User: The target is a hydrogenase maturation protease from Nitrospiraceae, or possibly one domain of it.

Target sequence: MCNSPRHVIIGCGNLFRKDDGIGVVVVHRLQSYFSKHPQPDLQIVEAGTNGIDVLLQAQGANKLTIIDACSSGSEAGVIFHVSGRDLIHQPLPSFNPHNFRWDHAVHAGRIIFRDEFPQDITAFLIEVSDTTFGTSLSPAVAASIEKTCAMITSLIHESSHRPFPTHQSPTL

Starting minibinder: MSTEDKELLVILLAALLSIALKKGKLSAEIEKIFEAADDRFDEIFDDDGSDDDLREAFKELFRQWRKLKKANRERRRR

The predicted pose of the binder on its target:
């Protein structure tokens, strides 16, 4: 029996592929912050590039937040906030077993676990420019860290039933 | 469950096997987990099993996989 929703935040990526490490870097920053500001039923973990770890970590969660890199042709460092419904309807690319990623994992999890899988799924995808071998983030991607952390911290705050400020008020 | 959904689940099974083969040291335990899973999936596909049979088979495979990962982590830390 659970008295409050469990929120799992998963950072995906490869710290040894420059900008592809952004999801892990954000998660490490959030872990450091929330070690000083503990939240009940909040779990912040990293996963590598394999979606199997995402499936295992998401089990039992009510809310799932994914942080990862993306490459969409937009400007590096842009942050995309995507809902789980949009994630489910994304086209599935050609695939081999070494390239099963978190988006495939979310889709498979919904199929297998149905209503036992988290129903509130959000992703923060950061546009990257350089994923060659290396540990340094490009300046634009590094600059996205603070804003991404702020957006996720605000998301966690919303779970405490505090209204999230919006600019598109119903007064229009 | 759609044909596309079943294709994704086959891909998931292949992804699990790929990770299991990379483990090396746990091949006997991994082999037992996958032999049991393979037998179960064969029964489901050969006997026109339900979508729920397929879901339960995956849930059991993940349960066994979690146990293996936990046990492996404990051995390394000891």
């Amino acid at each position: 029996m659970c008295n409050s929703p469990r929120h799992v935040i998963i950072g995906c990526g490869n710290l040894f592929r420059k900008d592809d490490g952004i999801g892990v870097v954000v998660v490490h920053r959030l872990q450091s912050y929330f070690s000083k500001h503990p939240q009940p039923d909040l779990q912040i973990v990293e996963a590598g590039t394999n979606g199997i770890d995402v499936l295992l970590q998401a089990q039992g969660a009510n809310k799932l937040t994914i942080i990862d890199a993306c490459s969409s042709g937009s400007e590096a460092g842009v942050i995309f906030h995507v809902s789980g419904r949009d994630l489910i309807h994304q086209p599935l690319p050609s695939f081999n077993p070494h390239n099963f990623r978190w988006d495939h994992a979310v889709h498979a999890g919904r199929i297998i676990f149905r209503d036992e899988f988290p129903q509130d799924i959000t992703a923060f995808l950061i546009e990257v420019s350089d994923t060659t071998f290396g540990t340094s983030l490009s300046p634009a991607v590094a600059a996205s860290i603070e804003k991404t952390c702020a957006m996720i911290t605000s998301l966690i705050h919303e779970s405490s039933h505090r209204p999230f400020p919006t600019h598109q008020s119903p007064t229009l | 469950m759609s044909t596309e959904d079943k294709e994704l689940l086959v891909i998931l099974l292949a992804a699990l096997l790929s990770i299991a083969l990379k483990k090396g040291k746990l091949s006997a335990e991994i082999e037992k987990i996958f032999e049991a899973a393979d037998d179960r999936f064969d029964e489901i596909f050969d006997d026109d099993g339900s979508d729920d049979d397929l879901r339960e088979a995956f849930k059991e495979l993940f349960r066994q996989w979690r146990k293996l990962k936990k046990a492996n982590r404990e051995r390394r830390r000891r």

What is the site like?

Expert: It is largely hydrophobic, with target I52, L55, L56, A108, I111, I112 and F113 on helices and F95, P97 and F100 in a loop. Charged D53, R114 and E116 lie alongside. The binder, our initial reference, meets it with helices 1 and 3. Every structure and every gain, loss or tie discussed here is computed, not measured.

User: Which is predicted to bind more tightly, the I11D/A15N/D52E candidate or the reference?

Expert: Neither; they look about equivalent, so the reference stays. On helix 1, D11 gives up packing on target F95, and N15 keeps target F100 but loses P97. On helix 3, E52 preserves the salt bridge to target R114. These positions seem to tolerate some change.

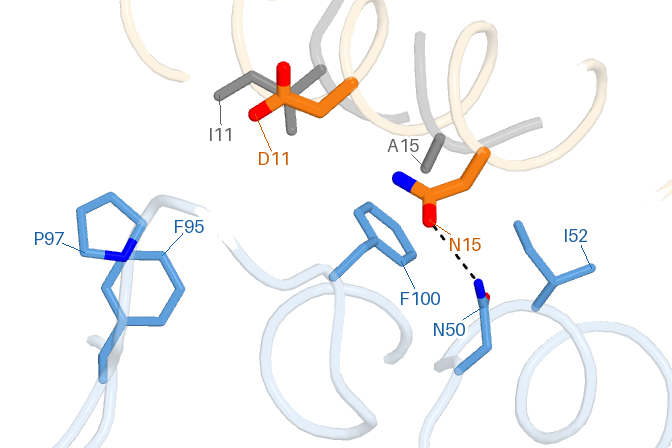
Binder mutations A15N and I11D near target F95, P97 and F100, with old side chains gray, new ones orange and target residues blue. Only one of the repeated predictions is pictured each time, with dashes for its possible hydrogen bonds; the text counts only contacts that most of the models share.

User: Would A14D/R55Q/K59L be expected to raise or lower binding?

Expert: Lower it, most likely by a lot. On helix 3, Q55 trades arginine's hydrogen bond to the target I111 backbone for one to R114, and L59 loses the salt bridge to target E116. D14 puts a charge against target P97, which may add to the cost.

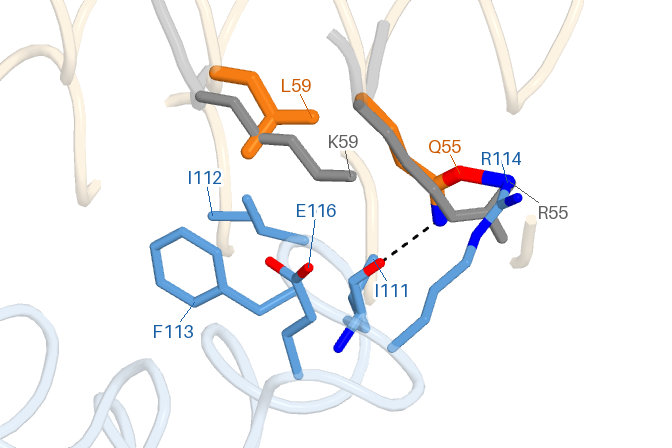
Binder R55Q and K59L beside target I111, I112, R114 and E116.

User: Would L8V/L12Q/D52N be a gain or a loss?

Expert: A large predicted loss, with no reliable placement of the binder. In the reference, L8 rests on target H107 and A108, L12 on target L55 and F100, and D52 pairs with target R114. Shortening the first, making the second polar and neutralizing the third could each hurt.

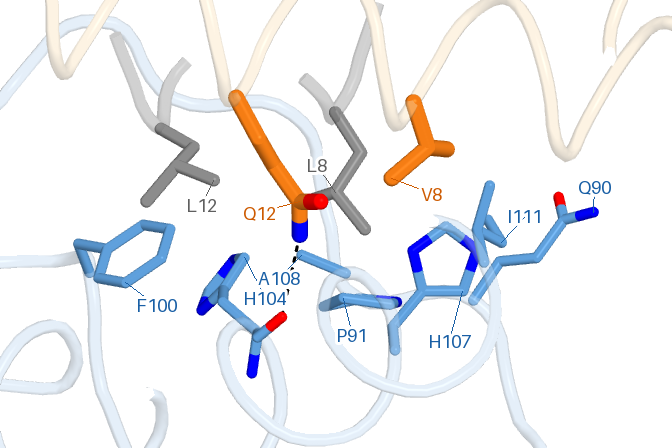
Binder L12Q and L8V with target F100, H107 and A108.

User: Does D5N/I11W/L12I raise predicted binding?

Expert: It lowers it. N5 adds a hydrogen bond to target H107 and W11 spreads across the target's F95–P97 loop, but I12 exchanges target L55 for A108. Isoleucine's branching near the backbone may fit less well than leucine.

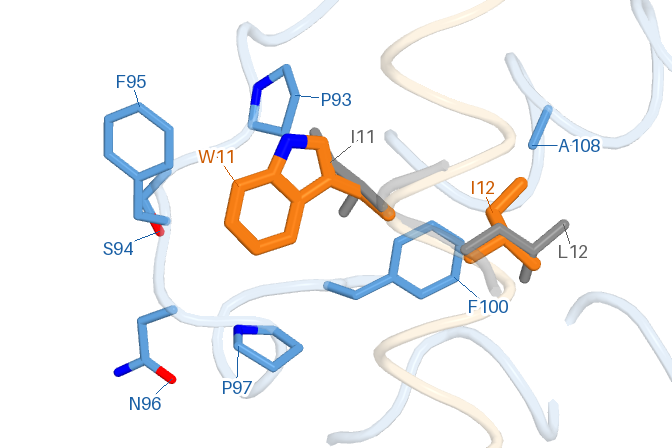
Binder L12I and I11W with target F95, P97, F100 and A108.

User: Between D5I/L12F/W65Q and the reference, which should bind more tightly?

Expert: The reference, by prediction. F12 reaches further across the target, including I52 and A105, but the binder shifts and its L8 leaves target H107 and A108. I5 only grazes target I111, and Q65 loses tryptophan's contact with target L56. The bulkier ring may displace helix 1.

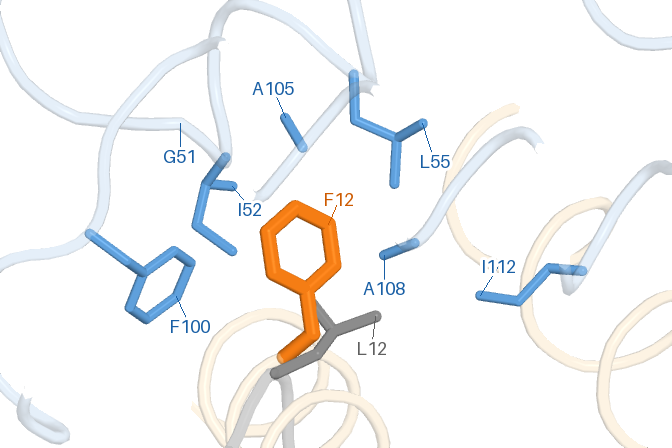
Binder L12F among target I52, L55, F100 and A108.

User: Which way would L8Y/L9A/A14I move binding?

Expert: Sharply down, the prediction says, and no dependable complex emerges. Alanine probably cannot cover target A108, I111 and I112 as binder L9 does, while the larger residues at 8 and 14 may crowd the interface.

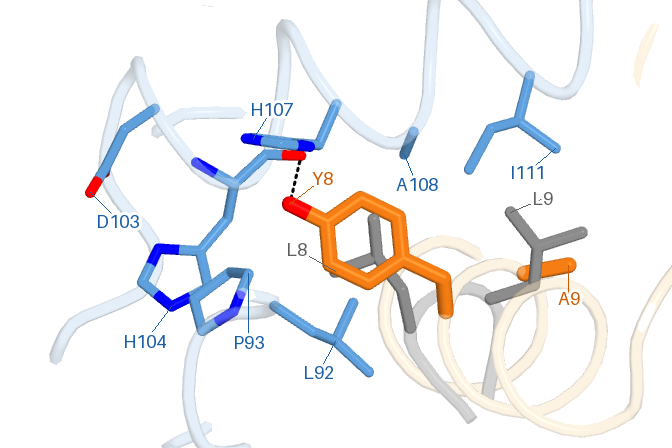
Binder L8Y and L9A near target H107, A108 and I111.

User: Is I11E/R55Q/F58M a gain or a loss?

Expert: A large computed loss. E11 barely reaches target F95, a poor partner for a charge. Q55 keeps the hydrogen bond to the target I111 backbone but leaves I112, which M58 contacts in place of phenylalanine. Thinner coverage of target I112 may matter.

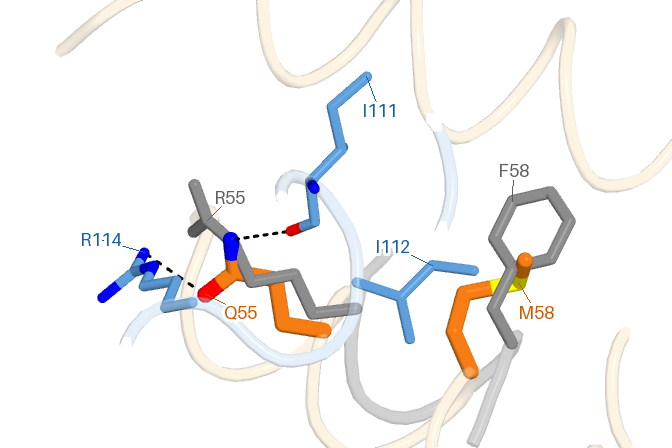
Binder R55Q and F58M against target I111, I112 and R114.

User: Say whether L12Y/A14M/F58L raises binding.

Expert: It doesn't; modelled binding falls steeply. Y12 swaps target L55 for A108, M14 loses alanine's contact with target P97, and L58 stays on target I112. Binder D5, L8 and A15 also lose contacts, suggesting helix 1 sits less snugly.

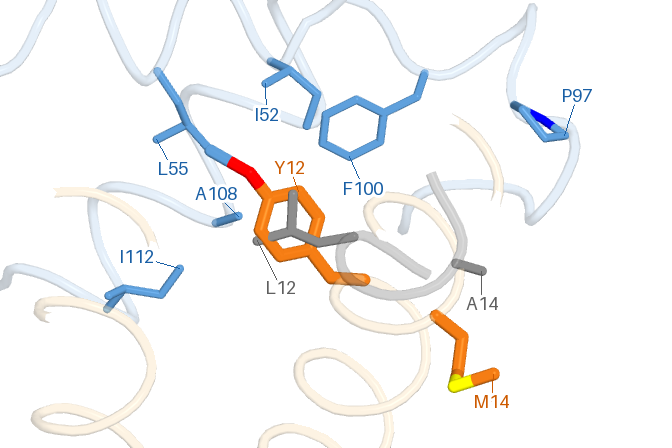
Binder L12Y and A14M with target L55, P97, F100 and A108.

User: Compare L8K/L9I/R55Q with the reference: which binds more tightly?

Expert: The reference is predicted to, by far, and this candidate has no trustworthy docked structure. Lysine brings a charge where leucine meets target A108, and I9 reshapes the side chain facing target I111 and I112. The effect of Q55 cannot be separated from theirs.

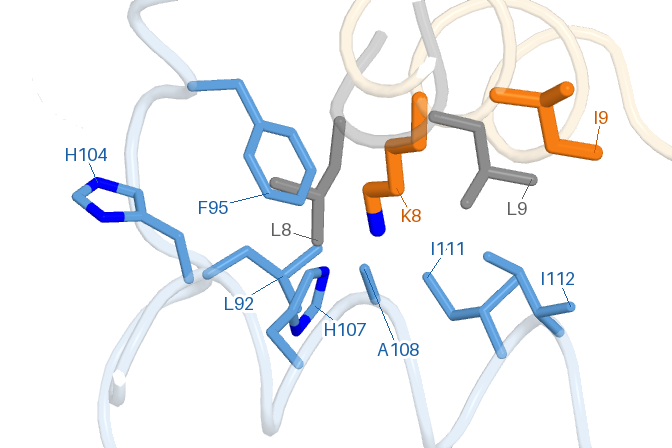
Binder L8K and L9I near target H107, A108, I111 and I112.

User: Would A14V/A15L/K59E be expected to raise or lower binding?

Expert: Lower it considerably. V14 loses target P97, while L15 retains target P97 and F100. E59 leaves target I112 and puts a negative charge beside target E116, plausibly turning attraction into repulsion.

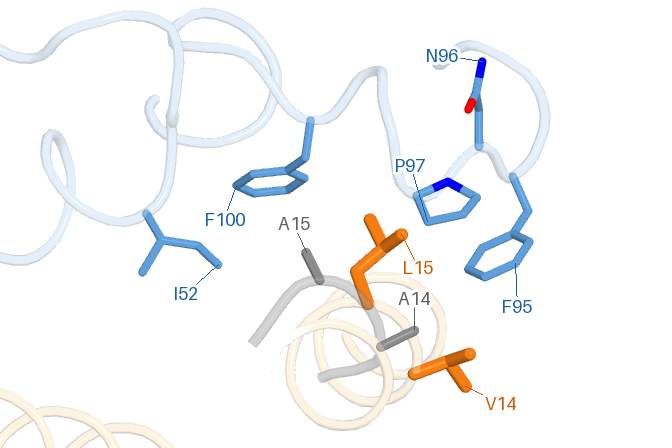
Binder A15L and A14V beside target P97 and F100.

User: Would L12Y/L16F/I19L be a gain or a loss?

Expert: A predicted loss. Y12 hydrogen-bonds to target H107 but abandons L55. F16 extends from target I52 to L55 and F100, and L19 stays on target I52. Binder L8 loses target A108, so the added rings may disturb neighbouring packing.

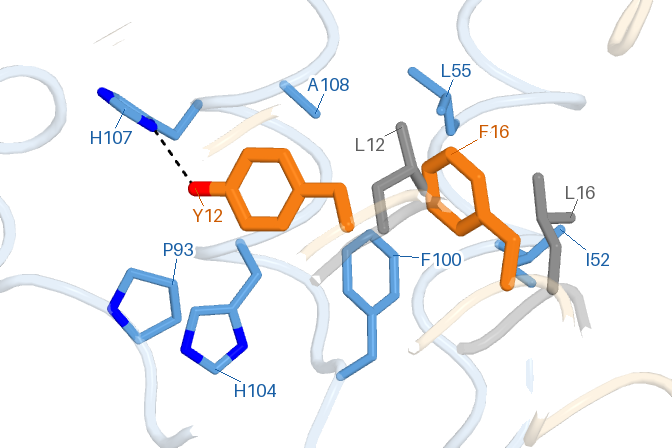
Binder L12Y and L16F with target I52, L55, F100 and H107.

User: Does E7L/D47N/F62I raise binding?

Expert: It does in the prediction, and this candidate becomes the reference. On helix 3, I62 keeps target L55, releases L56 and picks up I112 and F113, perhaps fitting better between them. Positions 7 and 47 make no lasting target contact before or after, but both shed a negative charge and could contribute indirectly.

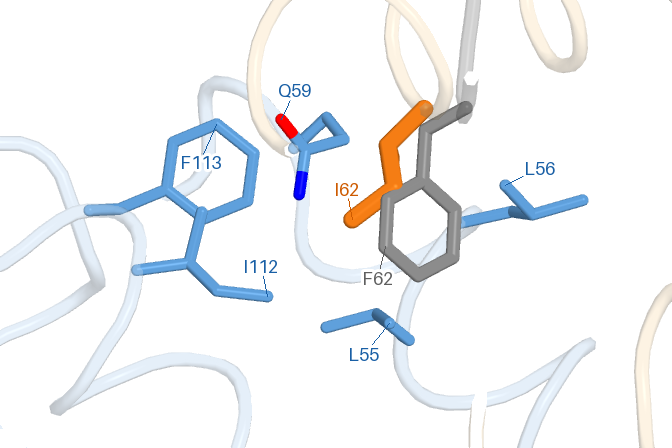
Binder F62I among target L55, L56, I112 and F113.

User: Which binds more tightly, D5F/L8Y/R66N or this new reference?

Expert: The reference, by a wide computed margin. F5 adds target I112, and Y8 trades target F100 for P93 and I111. N66, probably too short, loses arginine's hydrogen bond to the target L56 backbone. Binder I62 also leaves target F113, so helix 3 may be less well seated.

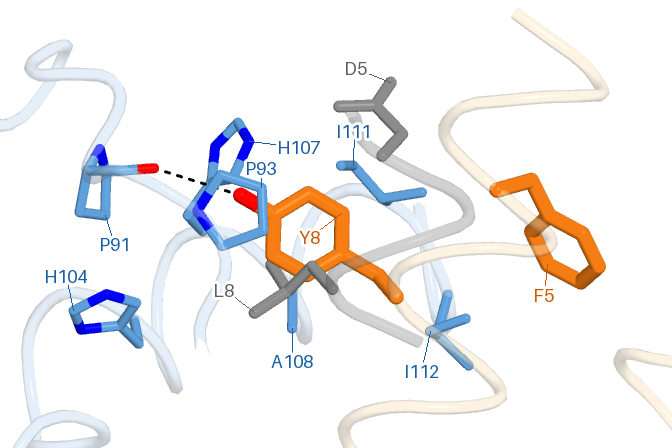
Binder L8Y and D5F near target P93, H107, I111 and I112.

User: Should L9F/L12I/R63N raise or lower binding?

Expert: Lower it, most likely. F9 loses target A108, I12 adds target I52, and N63 brushes target Q59 and F113, where arginine had no stable contact. Binder F58 comes off target I112, possibly crowded by the new ring at 9.

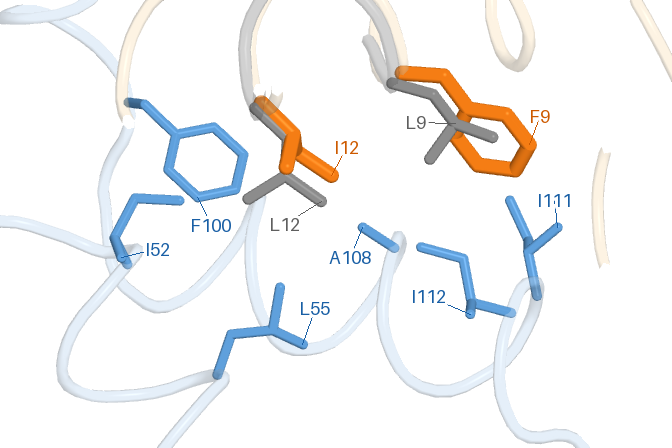
Binder L12I and L9F with target I52, A108, I111 and I112.

User: Is A15N/I19H/W65Y a gain or a loss?

Expert: A predicted gain, so it becomes the reference. N15 and H19 both keep packing on target I52 while adding hydrogen bonds, to the target P97 backbone and target D53 respectively. Y65 holds target L56 as tryptophan did. The new bonds may outweigh binder K69's lost salt bridge to target D53, though A15N earlier belonged to a neutral candidate and cannot be credited alone.

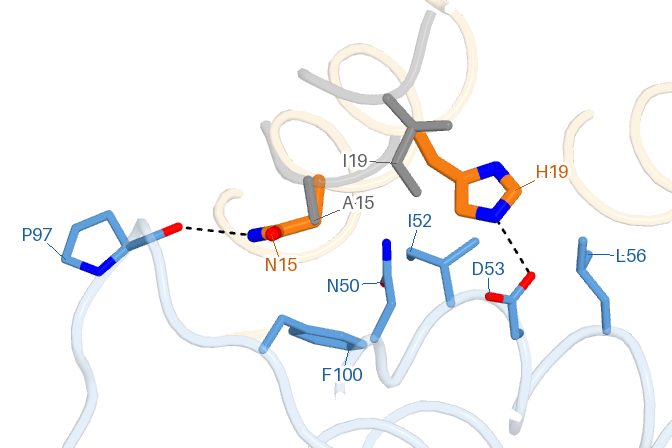
Binder A15N and I19H beside target I52, D53, P97 and F100.

User: Which design is best overall?

Expert: The one carrying E7L/A15N/I19H/D47N/F62I/W65Y, which is predicted to bind far better than the start, with a confidently modelled interface.

Final binder: MSTEDKLLLVILLANLLSHALKKGKLSAEIEKIFEAADDRFDEIFDNDGSDDDLREAFKELIRQYRKLKKANRERRRR

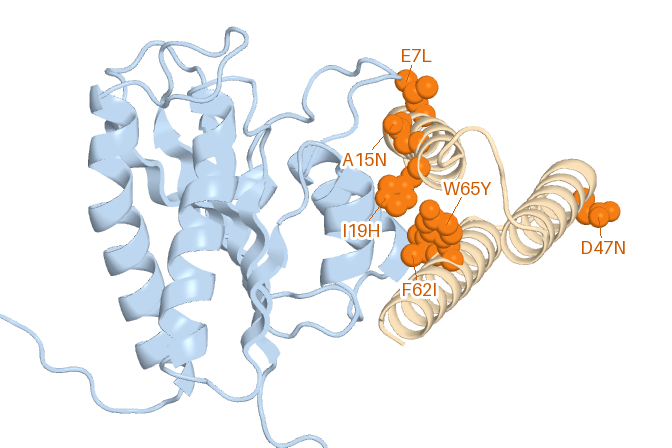
The final complex, with the target pale blue, the binder pale orange and side chains that differ from the start as orange spheres.

User: What does this target want from a binder?

Expert: Mutations came in groups, so preferences at single positions are inferences. On helix 1, the predictions favor leucines at binder positions 8, 9 and 12 against target L55, F100, A108, I111 and I112, and a small alanine at 14. Nearby, they favor polar side chains that both pack and hydrogen-bond, N15 and H19.

On helix 3, they favor binder F58, I62 and an aromatic at 65 over the target's hydrophobic helices. An acid at 52 and lysine at 59 complement target R114 and E116, while arginines at 55 and 66 reach the target backbone.

They disfavor aromatic, polar or beta-branched replacements for the three leucines, larger residues at 14, glutamine at 55, and a negative charge facing target E116.